# Reading a Minibinder Interface on a Thioesterase, Step by Step

The surface at stake here is mostly helical. It belongs to a PaaI family thioesterase from Oscillospiraceae, and a small three-helix protein, a minibinder, covers it. Greasy side chains form the middle of the site, while serines, acidic residues and exposed loop backbone surround them. A good binder therefore has to satisfy oil and water at once.

No experiment stands behind what follows: the structures are computed, and so is each verdict, which reflects how favorably a structure prediction model rates the interface.

Target sequence: MSIPNGQAQMEQSIRDSLAELERRQDTISGMMALHFEEYDEAGPSLTFSLVPAPWMSNPMGVMHGGIVSSALDSTMGALSFCQVGEGSRTPTVTMSVTFLRPVPLDKKIYLRAKCSSSGRTLNNLTAELWAEGAPDRLLATACGTYFRASSGQSPLH

Starting design: MTLYEQVLRAARAARDAGTVDPGTRRRIRFNLWFYLQGYDAAAARNGGPTEEERRQLEEVESLVAEVLS

Modelled complex:
């Protein structure tokens, strides 16, 4: 009963890619199990979610700051990467994370990145993290600068 | 379908169509980003990519660069 539109096809493709990435349980990227929530071209903005798992815990029983940082970096990185029209990569130059409140392990977590500016050599992004049911109570924020590598240059990273 | 197969399928379809609208460009870029996340992790695990992994990356990068150029 579905007649997919272009947006729905893109969203399903992203979900399929994330599901396949999740199969890589020997990596942080796969273990985080990010899920697609929304892409807004007008922002532009990108929203992922994750369901916390026990391995993400710090000794105090809340999400480890390194995992918080990795999830925010992945969300900003994906958004930055999809804004480049060439085959270029946009590796992280700098990232700053502000840990506002403990991130619980018993609620679904949302991460939303927004592109604040995009220049010839750099993309500047921000991101926010909140728990399900409380989108106006931010638990962490981030800002990052992502470099636009010249096309035709490889190495990766 | 593997991440490698997903990006190749999307890029080949766009090449065969002869034009790439902005939405298709976004989709190919997303597919590429996800593929690279898995590739980078696998390469780090083994102290470097296998020859097959390296060949697949070269194929992916070449095709995407051609299609999105």
């Amino acid at each position: 009963m579905s007649i997919p539109n272009g947006q729905a096809q893109m969203e399903q493709s992203i979900r399929d890619s994330l599901a396949e990435l999740e199969r890589r349980q020997d990596t942080i990227s796969g273990m985080m199990a990010l899920h697609f929530e929304e892409y807004d071209e007008a922002g532009p903005s990108l929203t992922f979610s994750l369901v916390p798992a026990p391995w993400m815990s710090n000794p105090m029983g809340v999400m480890h700051g390194g995992i918080v940082s990795s999830a925010l970096d992945s969300t900003m990185g994906a958004l930055s990467f999809c804004q480049v029209g060439e085959g270029s990569r946009t590796p992280t130059v700098t990232m700053s994370v502000t840990f506002l409140r403990p991130v619980p392990l018993d609620k679904k977590i949302y991460l939303r990145a927004k592109c604040s500016s995009s220049g010839r050599t750099l993309n500047n992004l921000t991101a926010e993290l909140w728990a399900e049911g409380a989108p106006d109570r931010l638990l962490a924020t981030a800002c990052g600068t992502y470099f636009r590598a010249s096309s035709g240059q490889s190495p990766l990273h | 379908m593997t991440l490698y197969e997903q990006v190749l399928r999307a890029a080949r379809a766009a090449r065969d169509a002869g034009t790439v609208d902005p939405g298709t460009r976004r989709r190919i870029r997303f597919n590429l980003w996800f593929y690279l996340q898995g590739y980078d992790a696998a390469a780090a695990r083994n102290g470097g990519p296998t020859e097959e992994e390296r060949r697949q990356l070269e194929e992916v990068e070449s095709l995407v660069a051609e299609v999105l150029s």

On the target, Ile14, Leu18, Tyr39, Leu46, Phe48, Ala78, Phe81 and Cys82 supply much of the nonpolar surface. Ser13, Ser17, Asp26 and Glu41 offer polar or charged partners. The binder meets them mainly through its helix 2, with help from Leu3 and Gln6 on helix 1. Each step below tries one or two mutations on the current lead, the best design so far.

## 1. R29E

What happens when binder Arg29, in the middle of helix 2, swaps its positive charge for a negative one?

Prediction: binding is far weaker with R29E, and the starting design remains the current lead. Arg29 hydrogen-bonds to the target backbone at Phe81, Val84, Glu86 and Ser88, and also touches Phe81, Cys82 and Val84. With Glu29, the model finds no placement it trusts. A likely reason is that the shorter, acidic side chain cannot replace arginine's reach and charge, especially near Glu86.

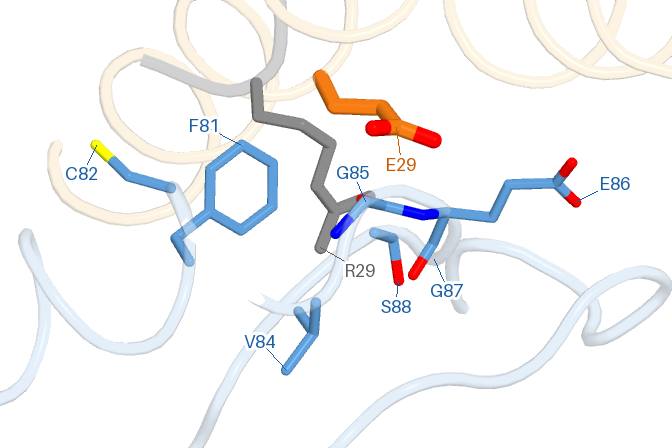
Close-up of R29E, with the old side chain in gray, the new one in orange and target residues including Phe81, Val84 and Glu86 in blue. The close-ups each come from a single predicted structure, whose polar contacts are dashed; some don't hold up in repeat predictions, and the text doesn't count them.

## 2. G23N

Binder Gly23 sits near the start of helix 2 without a lasting contact. Does giving it a polar side chain, asparagine, change anything?

Prediction: stronger binding. G23N is carried forward into the new current lead. Asn23 now rests against target Gly6, in the N-terminal loop, where glycine had no side chain to offer. The backbone hydrogen bond from binder Gly38 to target Arg24 disappears, yet the design still improves. The added contact probably helps, though it is a modest one.

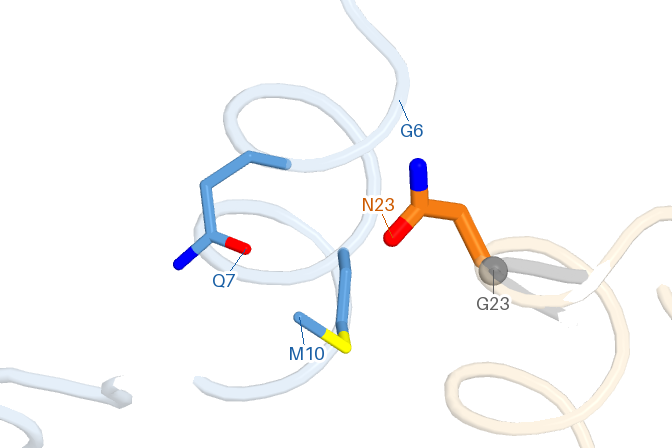
Close-up of G23N beside target residues Gly6, Gln7 and Met10.

## 3. R29F

Could an aromatic ring serve at position 29, given that Arg29 touches Phe81 as well as the backbone?

Prediction: affinity falls sharply with R29F, so the current lead stays as it is. Arg29 combines its backbone hydrogen bonds with contacts to Phe81, Cys82, Val84 and Gly87. For Phe29 the model offers no reliable arrangement. Phenylalanine can supply nonpolar contact, but its side chain cannot hydrogen-bond, which probably matters here.

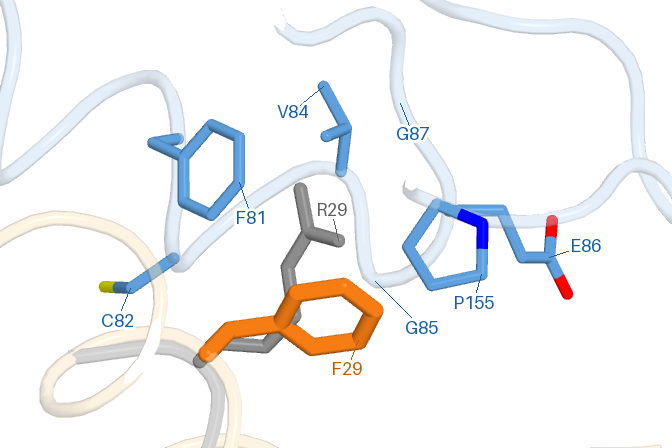
Close-up of R29F near target residues Phe81, Cys82, Val84 and Glu86.

## 4. R29M and F34Q

Here two helix 2 residues change together: Arg29 becomes a flexible nonpolar methionine, and Phe34 becomes a polar glutamine. Can the interface absorb both?

Prediction: much weaker binding, and neither mutation is kept. Arg29 holds the backbone around Phe81 to Ser88, while Phe34 covers target Ile14, Ser17, Leu18 and Phe48. The pair leaves the model without a dependable pose. Methionine lacks arginine's hydrogen bonds and glutamine is a poor match for a greasy patch, but the shared result cannot say which change costs more.

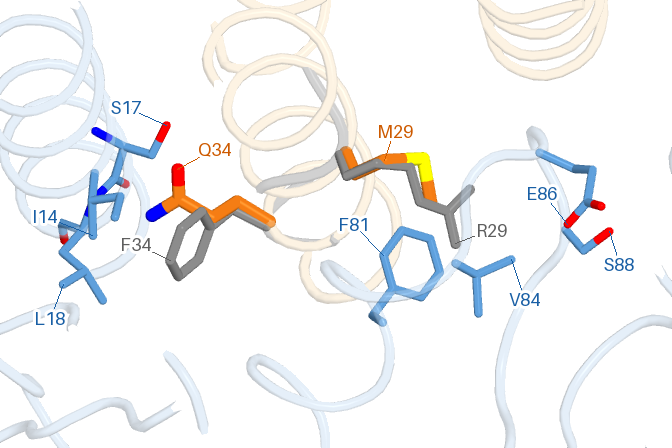
Close-up of R29M and F34Q, laid onto the earlier design's pose, with target residues including Ile14, Leu18, Phe81 and Glu86.

## 5. R27E and W33F

Next, binder Arg27 reverses its charge and Trp33 shrinks to a smaller aromatic. What does this pair do to helix 2?

Prediction: binding is stronger, and both mutations join the current lead. Glu27 keeps contact with target Met10 and Ser13, gives up Gln9, and gains a hydrogen bond to Ser13. Phe33 still covers Gly77, Ala78 and Phe81 but leaves Ser74. The smaller ring appears to preserve most of the nonpolar contact; how the benefit divides between the two mutations is unknown.

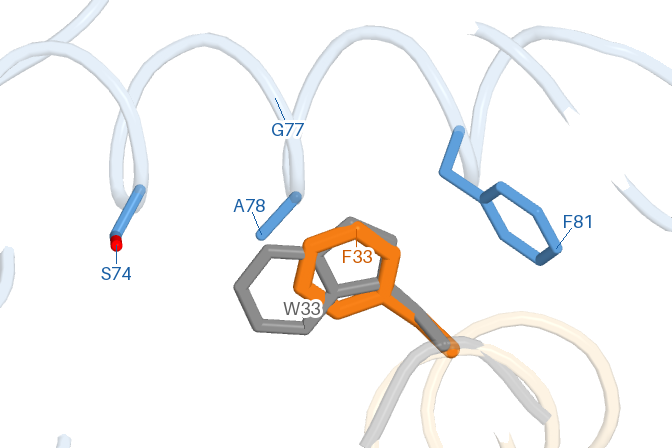
Close-up of W33F against target residues Ser74, Gly77, Ala78 and Phe81.

## 6. N23R and E27K

Would two positive side chains, Arg23 and Lys27, suit the edge of helix 2 that faces the target's N-terminal segment?

Prediction: affinity drops, and the current lead keeps Asn23 and Glu27. Arg23 actually gains ground, holding Gly6 and Gln7 while adding Met10 and a hydrogen bond to Gln7. Lys27 still touches Met10 and Ser13 but loses Glu27's hydrogen bond to Ser13. Elsewhere, binder Glu61 loses one to target Ser88. Those losses may outweigh the gains, though the two mutations cannot be separated.

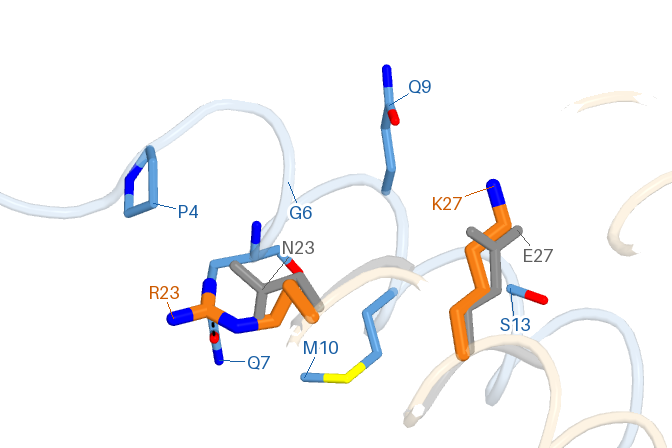
Close-up of N23R and E27K near target residues Gly6, Gln7, Met10 and Ser13.

## 7. R26F and F33W

Now binder Arg26 turns aromatic while Phe33 returns to tryptophan. Does more ring surface help helix 2?

Prediction: far weaker binding, with neither mutation retained. Arg26 touches target Met10 and Tyr39 and forms a salt bridge with Glu41. Phe26 drops that bridge but reaches Ile14 and Cys82 as well; Trp33 keeps Gly77, Ala78 and Phe81. The whole binder shifts, however, and Leu3 loses Glu20 and Leu21. Added bulk may drive the shift, but the source could be either residue.

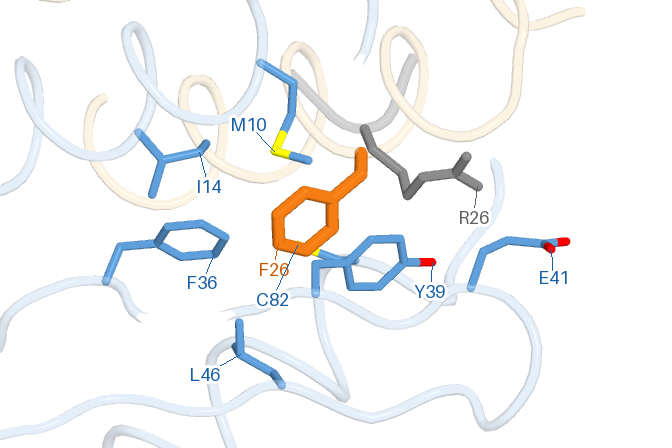
Close-up of R26F with target residues Met10, Ile14, Tyr39, Glu41 and Cys82.

## 8. F33E

What if Phe33, alone, becomes a charged glutamate?

Prediction: binding weakens greatly, leaving the current lead with Phe33. That ring lies against target Gly77, Ala78 and Phe81, a surface with no charged partner among its contacts. Once Glu33 takes its place, the model can no longer position the binder with confidence. A negative charge is probably ill-suited to this nonpolar patch.

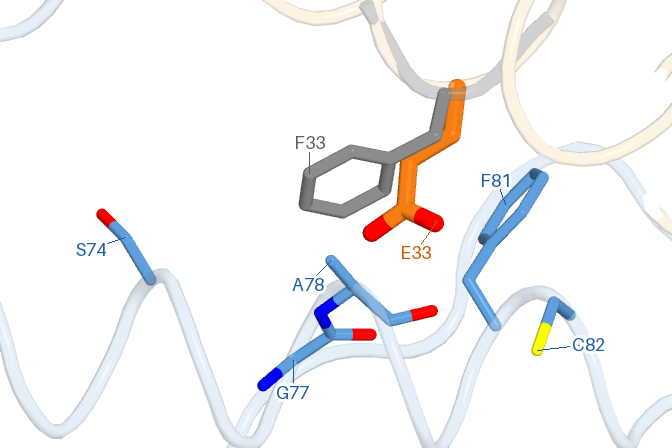
Close-up of F33E, laid onto the earlier design's pose, near target residues Gly77, Ala78 and Phe81.

## 9. R26M and L32M

Methionine is flexible and nonpolar. How does it do at positions 26 and 32 of the binder together?

Prediction: a large loss of affinity, so Arg26 and Leu32 stay. Met26 keeps target Met10 and Tyr39 and adds Cys82, but the salt bridge to Glu41 goes. Met32 holds the same partner as Leu32, Phe81. Farther off, Leu3 leaves Leu21 and Gln6 loses its hydrogen bond to the backbone of Asp16. The contacts do not show which change matters most.

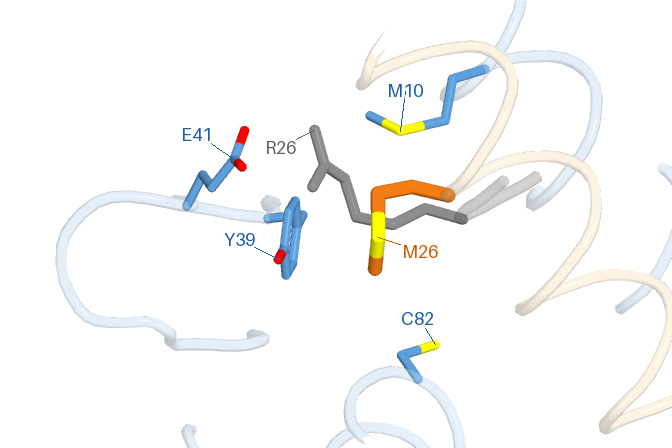
Close-up of R26M from the R26M and L32M pair, with target residues Met10, Tyr39, Glu41 and Cys82.

## 10. R26M

And R26M on its own, with Leu32 left in place?

Prediction: weaker binding, and the current lead does not change. The fall is smaller than in step 9, which hints that L32M adds harm there. As before, Met26 swaps the Glu41 salt bridge for contact with Cys82. Gln6 again loses the Asp16 backbone, Phe30 leaves Ala78 and Arg45 no longer rests against Asp26. Methionine is not a good replacement here, but the contacts do not single out a cause.

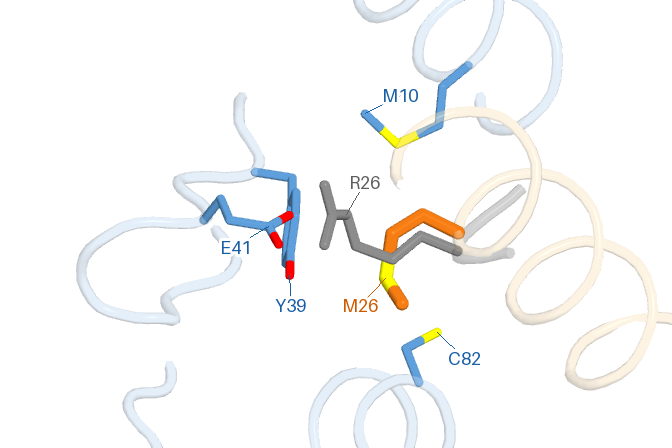
Close-up of R26M alone, with target residues Met10, Tyr39, Glu41 and Cys82.

## 11. E27K and R45A

What follows if Glu27 becomes lysine while Arg45, at the far end of helix 2, is trimmed to alanine?

Prediction: affinity falls steeply, and both original residues remain in the current lead. Glu27 contacts target Met10 and Ser13 and hydrogen-bonds to Ser13; Arg45 forms a salt bridge with Asp26. No trustworthy pose emerges for the variant. Alanine has no charge with which to answer Asp26, a plausible part of the loss, but E27K may contribute too.

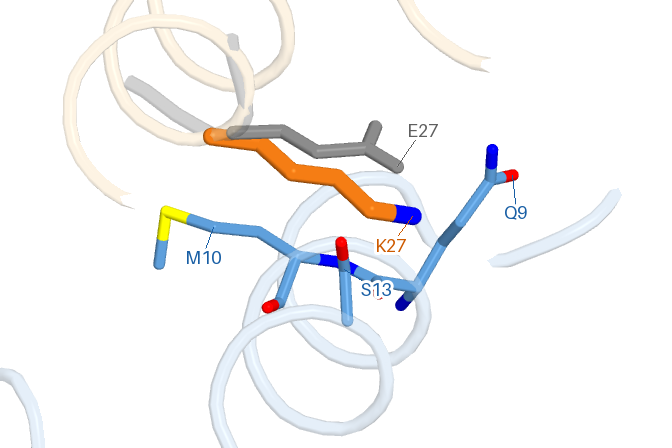
Close-up of E27K, laid onto the earlier design's pose, near target residues Gln9, Met10 and Ser13.

## 12. Q6H and R26A

Can helix 1 take histidine at position 6 while helix 2 takes a small alanine at 26?

Prediction: binding is stronger, and Q6H and R26A both enter the current lead. His6 touches target Asp16, Ser17 and Glu20, although Gln6's hydrogen bonds to this region vanish. Ala26 keeps Met10 and Tyr39 without the Glu41 salt bridge. Evidently the bridge is dispensable in this pairing. Nearby, Phe34 gains Leu21, but the gain cannot be assigned to either mutation.

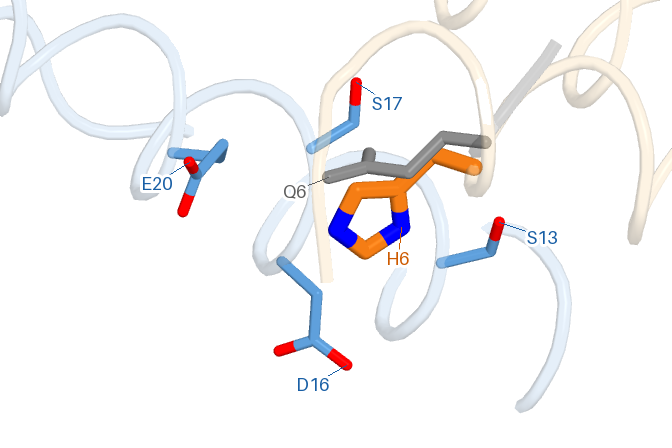
Close-up of Q6H beside target residues Ser13, Asp16, Ser17 and Glu20.

## 13. R9E and G38L

Binder Arg9 makes only a marginal contact with Ser13, and Gly38 has no side chain. What if they become glutamate and leucine?

Prediction: much weaker binding; neither is adopted. Glu9 holds no lasting contact. Leu38 gains target Leu21 and Arg24, but the hydrogen bond from Gly38's backbone to Arg24 is lost. That bond was also missing after step 2, which improved, so its absence is not a sufficient explanation. Leucine's bulk may be a problem, yet R9E clouds the comparison.

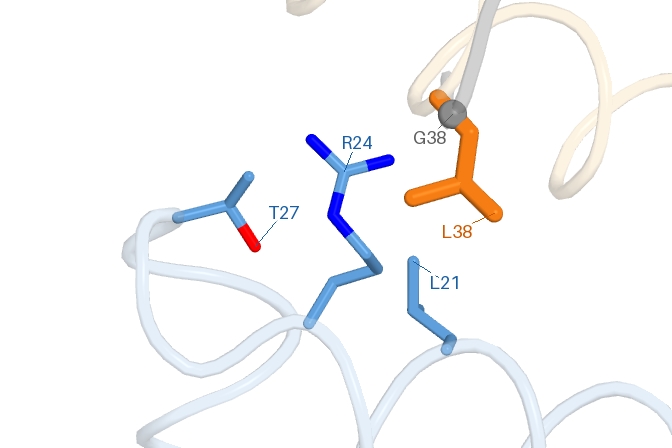
Close-up of G38L near target residues Leu21, Arg24 and Thr27.

## 14. E61S

Glu61 lies on helix 3, away from the main contacts. Does replacing it with small, uncharged serine matter?

Prediction: affinity is essentially unchanged, and the current lead keeps Glu61. Neither Glu61 nor Ser61 holds a steady contact with the target, which fits the flat result.

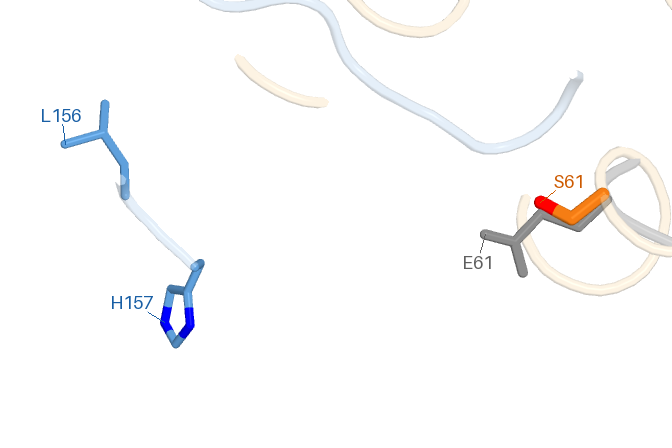
Close-up of E61S, with target residues Leu156 and His157.

## 15. F30Y and Q37F

Tyrosine is phenylalanine plus a hydroxyl. Can binder Phe30 accept that while Gln37 becomes phenylalanine?

Prediction: binding is far weaker, and both mutations are dropped. Phe30 covers target Ile14, Tyr39, Leu46, Ala78 and Cys82; Gln37 touches Leu21 and hydrogen-bonds to Ser29. The model has no confident arrangement for the pair. An extra polar group may sit badly in Phe30's greasy surroundings, and Phe37 cannot keep the side-chain hydrogen bond, but the two effects are tangled.

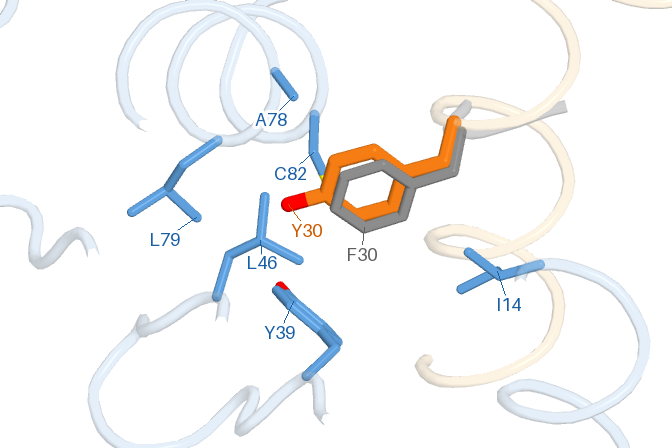
Close-up of F30Y, laid onto the earlier design's pose, with target residues Ile14, Tyr39, Leu46 and Cys82.

## 16. E27Q and F30K

What if Glu27 loses its charge, becoming glutamine, and Phe30 gains one as lysine?

Prediction: a steep fall in affinity, with the current lead untouched. Glu27's contacts are Met10 and Ser13, while Phe30 covers the nonpolar group from Ile14 to Cys82. The computed placement becomes unreliable. Lysine's charge is probably costly against that greasy surface, although E27Q could also play a part.

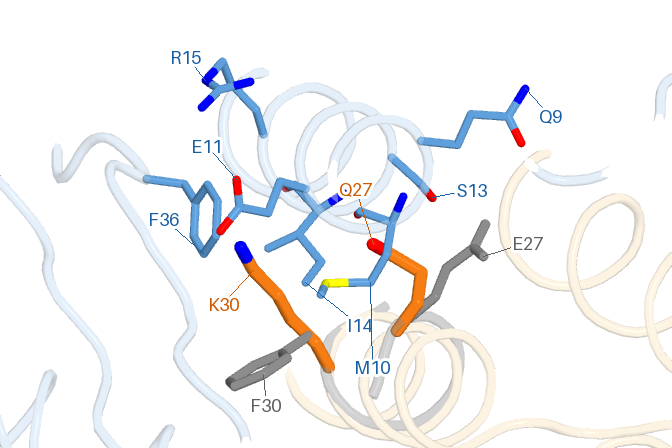
Close-up of F30K and E27Q, laid onto the earlier design's pose, near target residues Met10, Ser13 and Ile14.

## 17. F34S

Phe34 now changes by itself, to small, polar serine. How much does its ring matter?

Prediction: weaker binding, so Phe34 remains. The ring touches target Ile14, Ser17, Leu18, Leu21 and Phe48. Ser34 gains a hydrogen bond to Ser17 but retains only that neighbor. Losing so much nonpolar contact likely outweighs one new polar interaction.

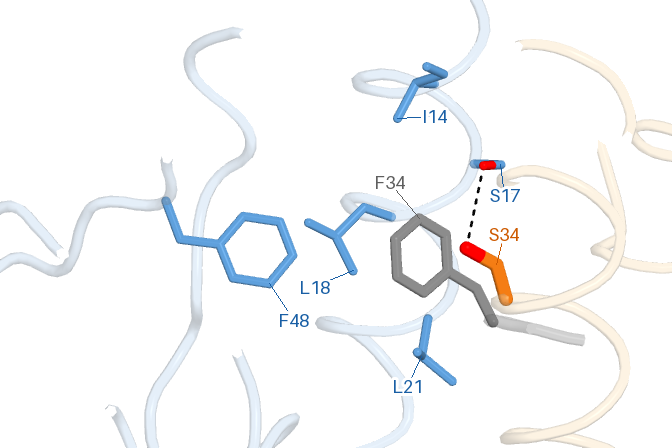
Close-up of F34S with target residues Ile14, Ser17, Leu18, Leu21 and Phe48.

## 18. P22K and N31K

Finally for helix 2, can lysines replace Pro22 at its start and Asn31 in its middle?

Prediction: affinity rises, and P22K and N31K are carried forward. Lys22 keeps contact with target Glu41, where opposite charges may help. Lys31 hydrogen-bonds to Ser13 and touches Ser13 and Ser17, whereas Asn31 hydrogen-bonded to both. Asp21 and Asn23 also gain hydrogen bonds to the backbone of Asn5. The credit belongs to the pair until each is tested alone.

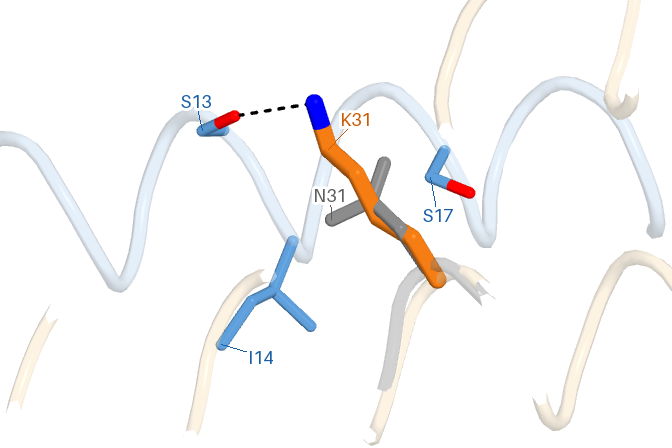
Close-up of N31K beside target residues Ser13, Ile14 and Ser17.

## The best design

The lead after step 18 is the overall best, with predicted binding far stronger than the start. It carries Q6H, P22K, G23N, R26A, R27E, N31K and W33F.

Final design: MTLYEHVLRAARAARDAGTVDKNTRAEIRFKLFFYLQGYDAAAARNGGPTEEERRQLEEVESLVAEVLS

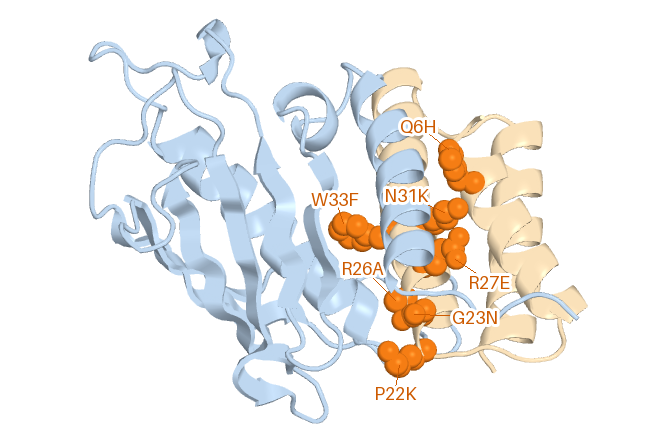
The whole final complex, with the target in pale blue, the binder in pale orange and side chains that differ from the start as orange spheres.

## What this target wants from a binder

The predictions favor a helix with an aromatic core. Phe34 should stay large and nonpolar: serine alone weakens the design. Position 33 favors phenylalanine over glutamate, while the comparison with tryptophan is blurred by partner mutations. Phe30 also looks important, though both of its replacements were tested in pairs.

Arg29 is the polar anchor. Glutamate and phenylalanine each fail alone in the model, and methionine fares no better in a pair, so a long, positively charged side chain that hydrogen-bonds to the backbone near Phe81 and Val84 is the safest choice.

At the edges, asparagine at 23 is favored over glycine. Glutamate at 27, histidine at 6, alanine at 26 and lysines at 22 and 31 all belong to improved designs, but their separate contributions remain open. Arg45 facing Asp26 and Gly38 near Arg24 are sensible to keep, with the same caution.

What to avoid is clearest in the middle: charge at position 33, loss of the ring at 34, and any tested substitute for Arg29. Methionine at 26 is also disfavored, even though it adds a contact. On this surface, the predictions reward side chains that suit their neighbors more than extra contacts alone.